The target is large ribosomal subunit protein bL21 from the Parcubacteria group.

Target sequence: MDFAIIQTYGKQYTVAEGDVIKLSVRMEENSKTMNFDEVLLVHKDGKTVVGKPFISNASVAGEVVDQGRDRKIIIFKYKPKKRYRVTRGHRQDFARVKIGKITA

Starting nanobody, numbered sequentially along the chain: QVQLQESGGGLVQSGGSLRLSCAASRNILSFVLMGWYRQAPGNQRELVASILLDGSTVYVDSVKGRFTISRDIAENTVYLQMNSLNPEDTAVYYCKGIERRRGEWDDYWGKGTQVTVSS

Modelled complex:
Amino acid sequence: MDFAIIQTYGKQYTVAEGDVIKLSVRMEENSKTMNFDEVLLVHKDGKTVVGKPFISNASVAGEVVDQGRDRKIIIFKYKPKKRYRVTRGHRQDFARVKIGKITA
Amino acid sequence: QVQLQESGGGLVQSGGSLRLSCAASRNILSFVLMGWYRQAPGNQRELVASILLDGSTVYVDSVKGRFTISRDIAENTVYLQMNSLNPEDTAVYYCKGIERRRGEWDDYWGKGTQVTVSS
């Protein structure tokens, strides 16, 4: 099967066409597409190419299928005898991106 | 459930050779890709060499011509022959396997083996 390893926003993802990945990013409100050009490895049509660190002229198409904000709550591991809960409302922007064509 | 066990690391003088082994607890043909990564102190873990299900191999430029990845399917083992070692090759070397199951990608890592090249 065809697949690629991409790097985006400091993380690496192994992806195939049709996969959905979740990115911690803020998207422009009108953005519907992304293009991933930091491609570390492509396996396509029985051939494999590795980058140096990125493959020249390789790309992976993406379609933004969802976006929003998560609430991130930091919870300390230790629990006092009485329940104290400190909740800080941190919002983490996200986008869900459906992987499209892998070009190399 | 999947276990990858590296061996063959150690201390070697510059110009020397080492052969790393990665024994898998599962048939290595179940992985779409197996490979070797390395991590020097203070650096990100980086790809060194990979072998794919069809037996094809790829190398990063810094090791091309010096390192050879290979496999023995009957022994469920992947090897990295490292020749002409220099101090910049000093790192912890990790075996990695990538499997696609039920529409999901699963990455498996060994615990790593230290390679130290003295000048």

All structures and binding effects described here were computed, and none was observed in an experiment.

The first mutant carried L52F, in the binder's CDR2, and was predicted to bind more weakly than the starting design. The mutation replaced a branched aliphatic side chain with a larger, stiffer aromatic ring. Neither the starting design nor the mutant could be placed on the target with confidence, so there were no reliable contacts to explain the difference.

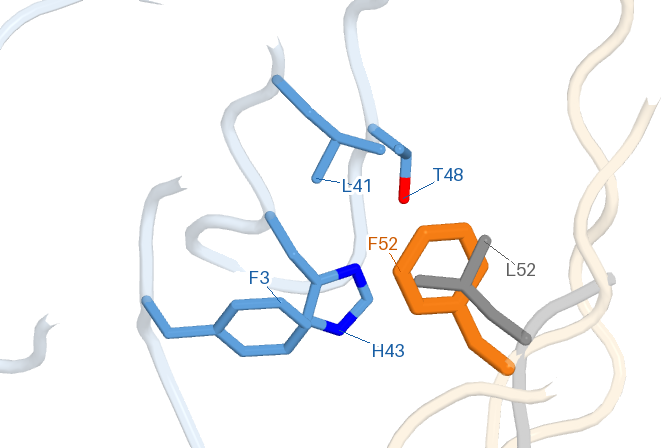
L52F is shown with target residues F3, L41, H43 and T48, with the old side chain in gray, the new one in orange and the target's residues in blue. In every panel, a dashed line is a polar contact in that particular model; the text counts only contacts that most of the models share.

Swapped into the starting design, R100K+W105S impaired predicted binding. Both mutations lay in CDR3. Lysine kept the positive charge but had fewer ways to donate hydrogen bonds than arginine, while serine gave up the broad surface of tryptophan. The binder's position remained uncertain, and the loss could not be assigned to either mutation.

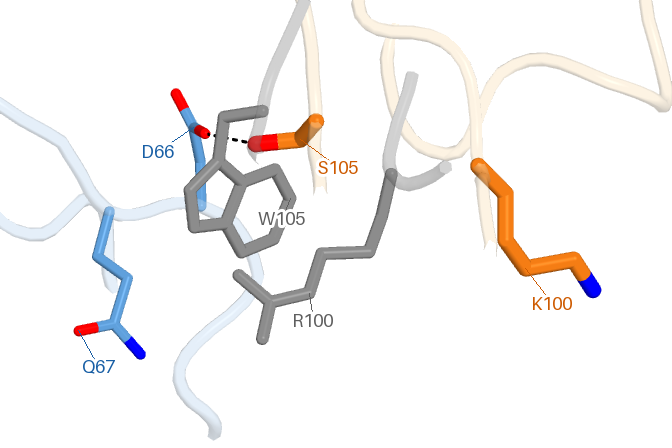
R100K+W105S is shown with target residues D66 and Q67, with the old binder laid onto the new pose.

After S30R+L33I, computed binding deteriorated relative to the starting design. This CDR1 pair added a long, positively charged side chain at position 30 and moved the branch point at position 33 closer to the backbone. With no dependable model of the complex before or after, the cause stayed unknown.

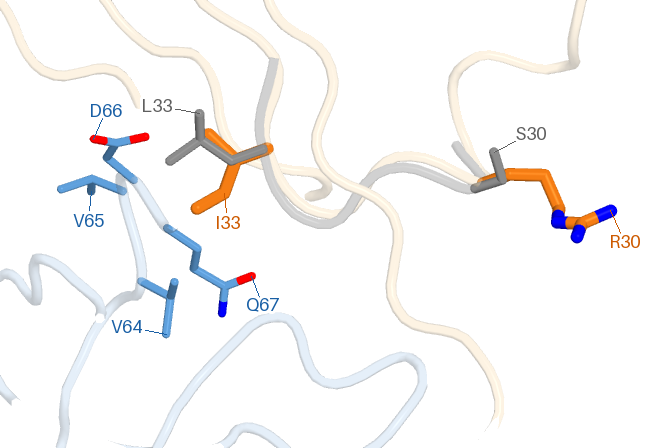
S30R+L33I is shown with target residues V64, V65, D66 and Q67, with the old binder laid onto the new pose.

Modelling T57I+D106N suggested better binding, and this mutant replaced the starting design as the best design so far. The binder now had a credible position on the target, with its CDR2 against the target's F3, H43, T48 and V50. Yet neither I57 in CDR2 nor N106 in CDR3 made a consistent contact with the target, so direct contacts did not explain the gain. Exchanging a hydroxyl for a hydrophobic group, or removing a negative charge, may have influenced the loops indirectly.

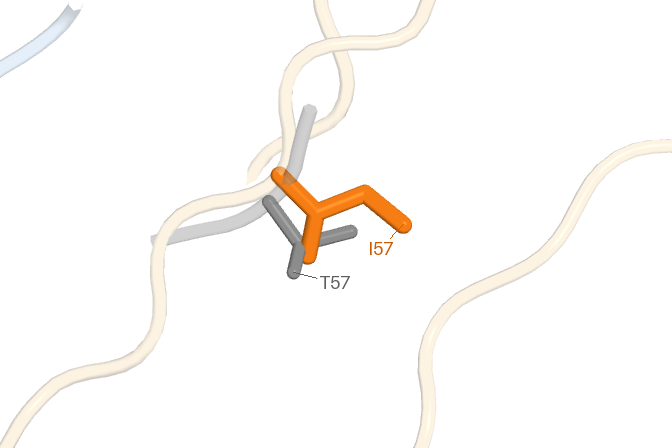
T57I is shown alone, with no target residue close enough to be drawn.

The next mutant added D54R and was expected to bind more weakly than the best design so far. The binder's D54, in CDR2, had made only light contact with the target's H43 and G46, and with arginine in its place the model no longer settled on a reliable pose. A short acidic side chain is a natural partner for histidine, so reversing the charge and lengthening the side chain probably made a poorer match.

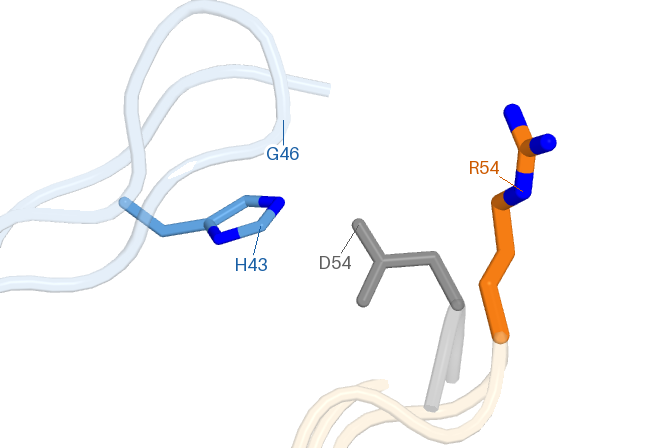
D54R is shown with target residues H43 and G46.

Introducing D54N+V58Y into the best design so far impaired modelled binding. In the binder's CDR2, D54 had brushed the target's H43 and G46, while V58 had rested against the target's T48 and V50. The mutant's placement was uncertain. Asparagine preserved the size of aspartate without its charge, and tyrosine put a large ring where a compact side chain had been. Either could have been responsible.

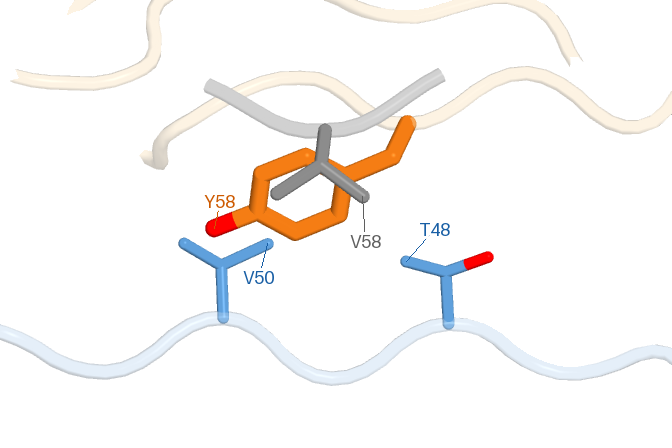
V58Y is shown with target residues T48 and V50.

With V58F alone, predicted binding deteriorated sharply against the best design so far. Valine had lain against the target's T48 and V50, whereas the phenylalanine mutant could not be docked reliably. Since both side chains are hydrophobic, size and shape were the likelier problem. The binder may approach this target strand too closely to leave room for a ring.

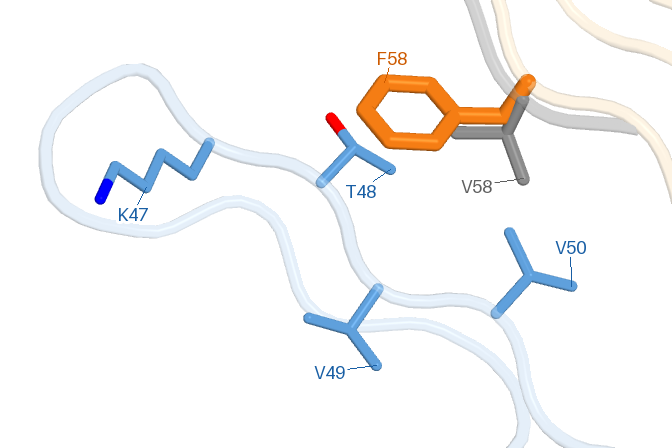
V58F is shown with target residues K47, T48, V49 and V50.

The calculation for D54E+V58I suggested poorer binding than for the best design so far. Each mutation kept the chemistry of its CDR2 residue and added a single carbon, one beside the target's H43 and G46, the other beside the target's T48 and V50. Even so, the pose became unreliable. This was consistent with a close fit that tolerated little extra length, although the two effects could not be separated.

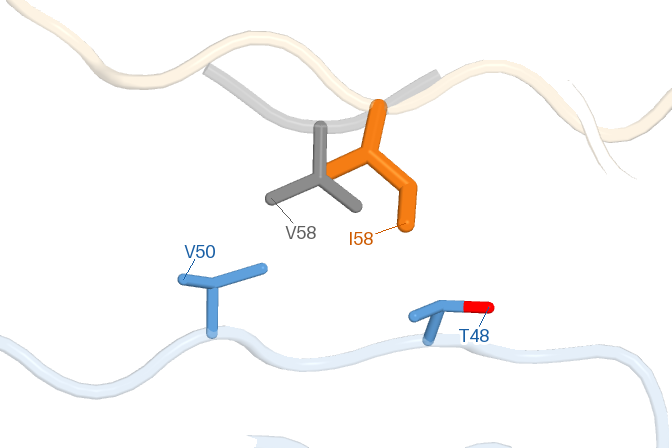
V58I is shown with target residues T48 and V50.

The S56R+I57T mutant was predicted to bind far more weakly than the best design so far. The binder's S56 had grazed the target's G46 and T48, while I57, here returned to the original threonine, had no lasting target contact. No trustworthy pose remained. Arginine may have been too bulky for a CDR2 position so near the target, but undoing T57I could also have contributed.

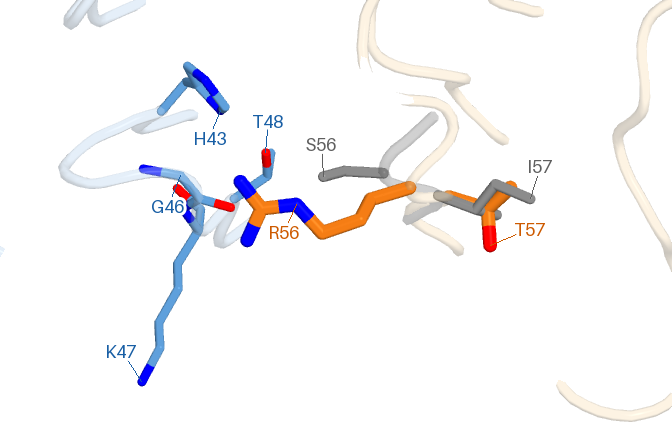
S56R+I57T is shown with target residues H43, G46, K47 and T48, with the mutant laid onto the earlier design's pose.

Placed in the best design so far, L52V greatly boosted predicted binding and was carried forward along with T57I+D106N. The binder's leucine had packed against the target's F3, H43 and T48. Valine kept the contacts with F3 and H43 but no longer reached T48, and the binder's S56 gained hydrogen bonds to both the side chain and the backbone of that threonine. The binder's D54 was also hydrogen-bonded to the target's H43 in this design.

The likely explanation was that a shorter hydrophobic side chain still covered the two target rings while letting CDR2 settle into hydrogen-bonding range. That reading also agreed with the weaker prediction for the larger phenylalanine at this position.

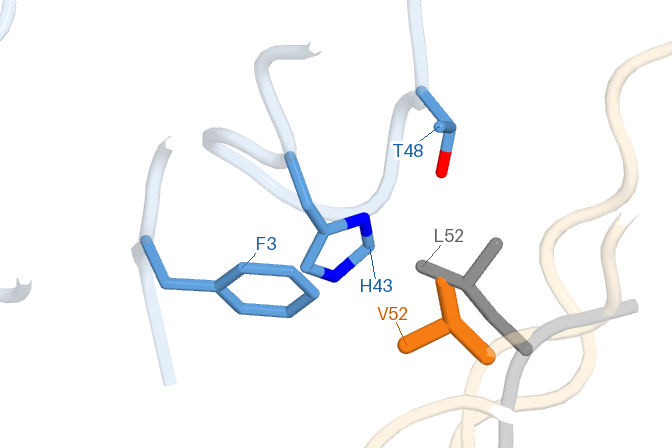
L52V is shown with target residues F3, H43 and T48.

Following V52L+I57T, computed binding deteriorated greatly relative to the new best design. The restored leucine lay against the target's H43 and T48 and lacked the contact that valine had made with the target's F3. The binder's D54 lost its hydrogen bond to H43, and its S56 lost both bonds to T48. Position 57 had no consistent target contact as either residue. The pattern pointed to leucine holding CDR2 out of position, although a share for I57T could not be excluded.

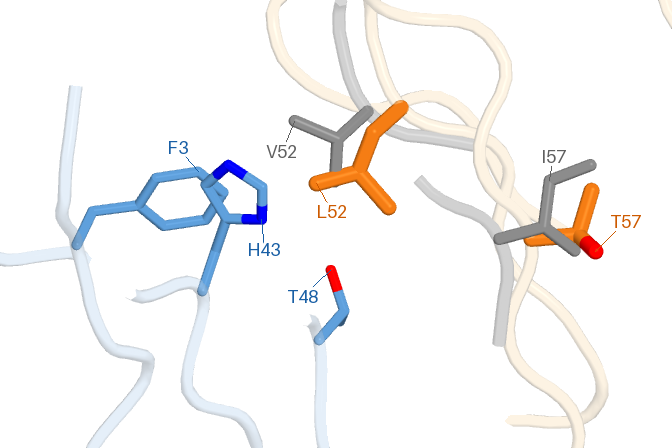
V52L+I57T is shown with target residues F3, H43 and T48.

Modelling V52S+S56G suggested much poorer binding than for the best design so far. Where the binder's valine had nestled against the target's F3 and H43, serine only skimmed H43 and T48. Glycine at position 56 had no hydroxyl, and both hydrogen bonds to the target's T48 disappeared, as did the bond from the binder's D54 to H43. Making CDR2 residues smaller was therefore not helpful in itself. The loop appeared to need hydrophobic surface at position 52, a hydrogen-bonding group at position 56, or both.

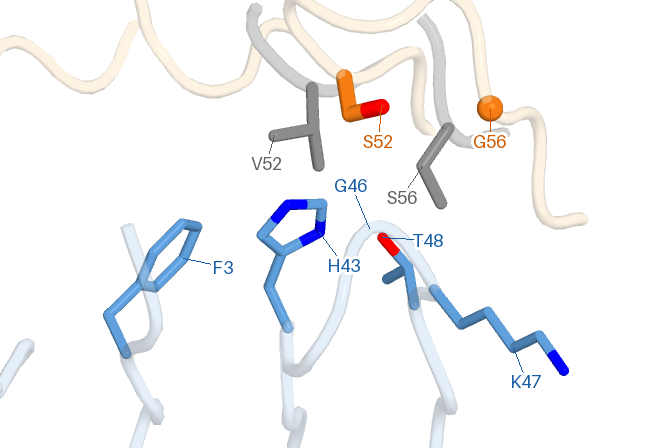
V52S+S56G is shown with target residues F3, H43, G46, K47 and T48.

The D54G mutant was expected to bind much more weakly than the best design so far. It removed the binder side chain that had hydrogen-bonded to the target's H43, and the complex could no longer be modelled with confidence. As a lone mutation, it gave direct evidence that the prediction depended on D54. The lost bond was the simplest explanation, though glycine may also have loosened the CDR2 turn.

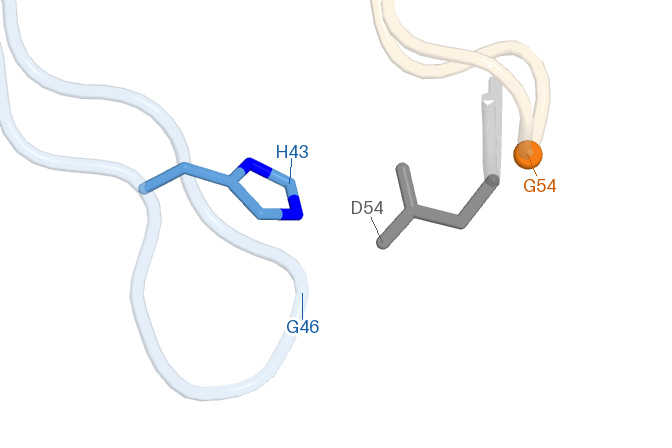
D54G is shown with target residues H43 and G46.

Swapped into the best design so far, D54S+Y59R severely impaired predicted binding. The binder's D54 had supplied the bond to the target's H43, and Y59, at the end of CDR2, had only just reached the target's V50. The mutant had no dependable pose. Serine can form hydrogen bonds, but it is shorter than aspartate and uncharged, so it may have been an inadequate partner for the histidine. The effect of the added arginine could not be judged separately.

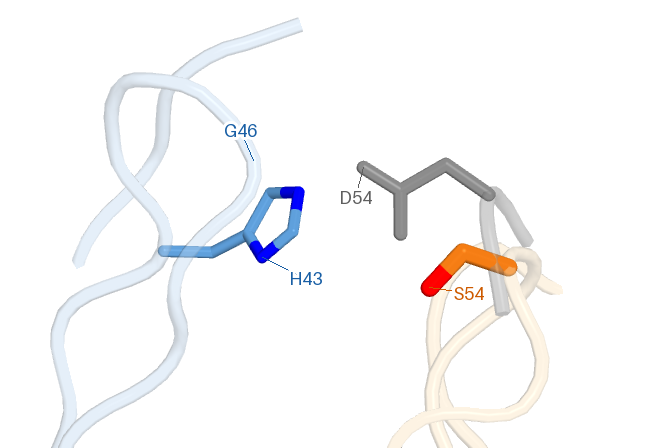
D54S is shown with target residues H43 and G46.

With L33F+R100S, modelled binding deteriorated steeply from that of the best design so far. The binder's L33, in CDR1, had sat against the target's hydrophobic F3 and L41. Its R100, in CDR3, had lain along the target's M1 and formed a salt bridge with the target's D19. After the mutations, the binder's position was uncertain. Phenylalanine may have crowded the hydrophobic patch, and serine could not supply the salt bridge, so either might account for the loss.

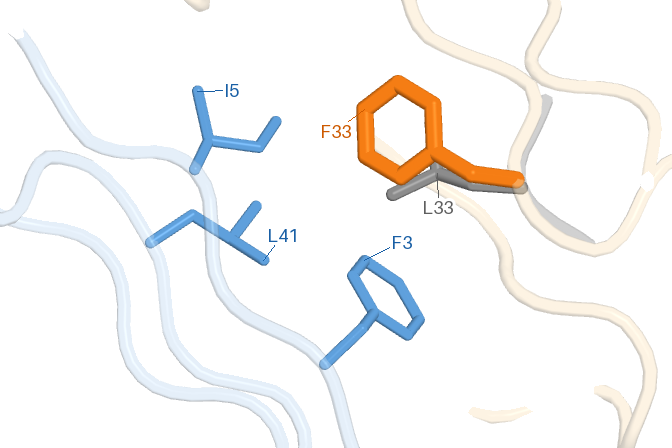
L33F is shown with target residues F3, I5 and L41.

The calculation for V58G+E99D suggested better binding than for the best design so far, and both mutations were kept. Glycine retained only a light contact with the target's T48 and V50, where valine had packed against both, but the binder's framework residue L47 gained a contact with the target's L41. Position 99, in CDR3, made no consistent target contact as glutamate or aspartate. Removing the valine side chain may have let the framework approach more closely, which would fit the losses in every mutant with a larger residue at position 58. V58G was never tested alone, however, so an indirect contribution from E99D remained possible.

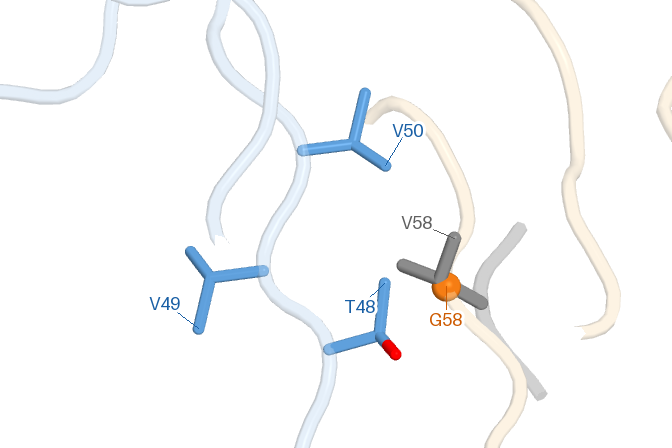
V58G is shown with target residues T48, V49 and V50.

This mutant was the best design overall, carrying L52V+T57I+V58G+E99D+D106N. It had a confidently modelled interface and was predicted to bind far better than the starting design.

Final sequence: QVQLQESGGGLVQSGGSLRLSCAASRNILSFVLMGWYRQAPGNQRELVASIVLDGSIGYVDSVKGRFTISRDIAENTVYLQMNSLNPEDTAVYYCKGIDRRRGEWNDYWGKGTQVTVSS

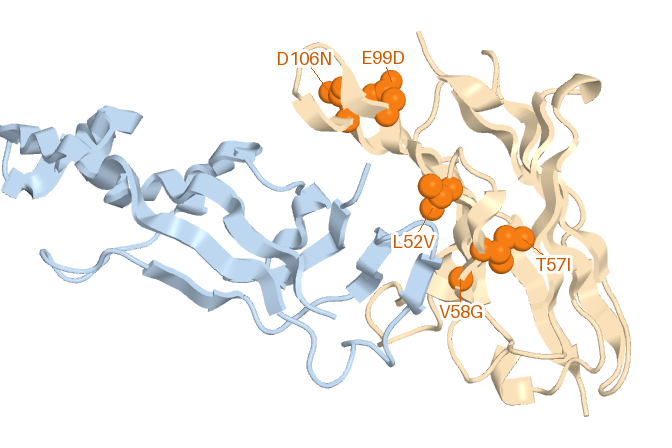
The whole final complex is shown with the target in pale blue, the binder in pale orange and the side chains that differ from the start as orange spheres.

The predictions favored a binder that covered the target's exposed hydrophobic strand residues and placed short polar side chains beside them. The binder's V32, L33 and V52 met the target's F3, with L33 also reaching L41, and the framework's L47 lay against the target's L41 and V50. The clearest preferences were in CDR2. Position 52 suited a compact hydrophobic residue, valine, against the target's F3 and H43. Position 54 suited aspartate, hydrogen-bonded to H43, and every mutant that replaced it fared worse. Position 56 suited serine, which bonded to the target's T48 side chain and to the backbone of G46 and T48. Position 58 appeared to do best with little or no side chain.

Outside that patch, the binder's R100 paired with the target's D19 and lay along M1. The binder's W105 covered the target's M1, F3 and T14 and hydrogen-bonded to D19 and the T14 backbone, while the framework's D61 formed a salt bridge with the target's K52. These contacts argued for keeping a long basic residue, a large aromatic hydrogen-bond donor and an acidic residue at those respective positions, though none was tested by a lone mutation. The predictions disfavored extra bulk at binder positions 52 and 58, any replacement tried for D54, and mutants that stripped away the hydrophobic contact at position 52 or the hydroxyl at position 56.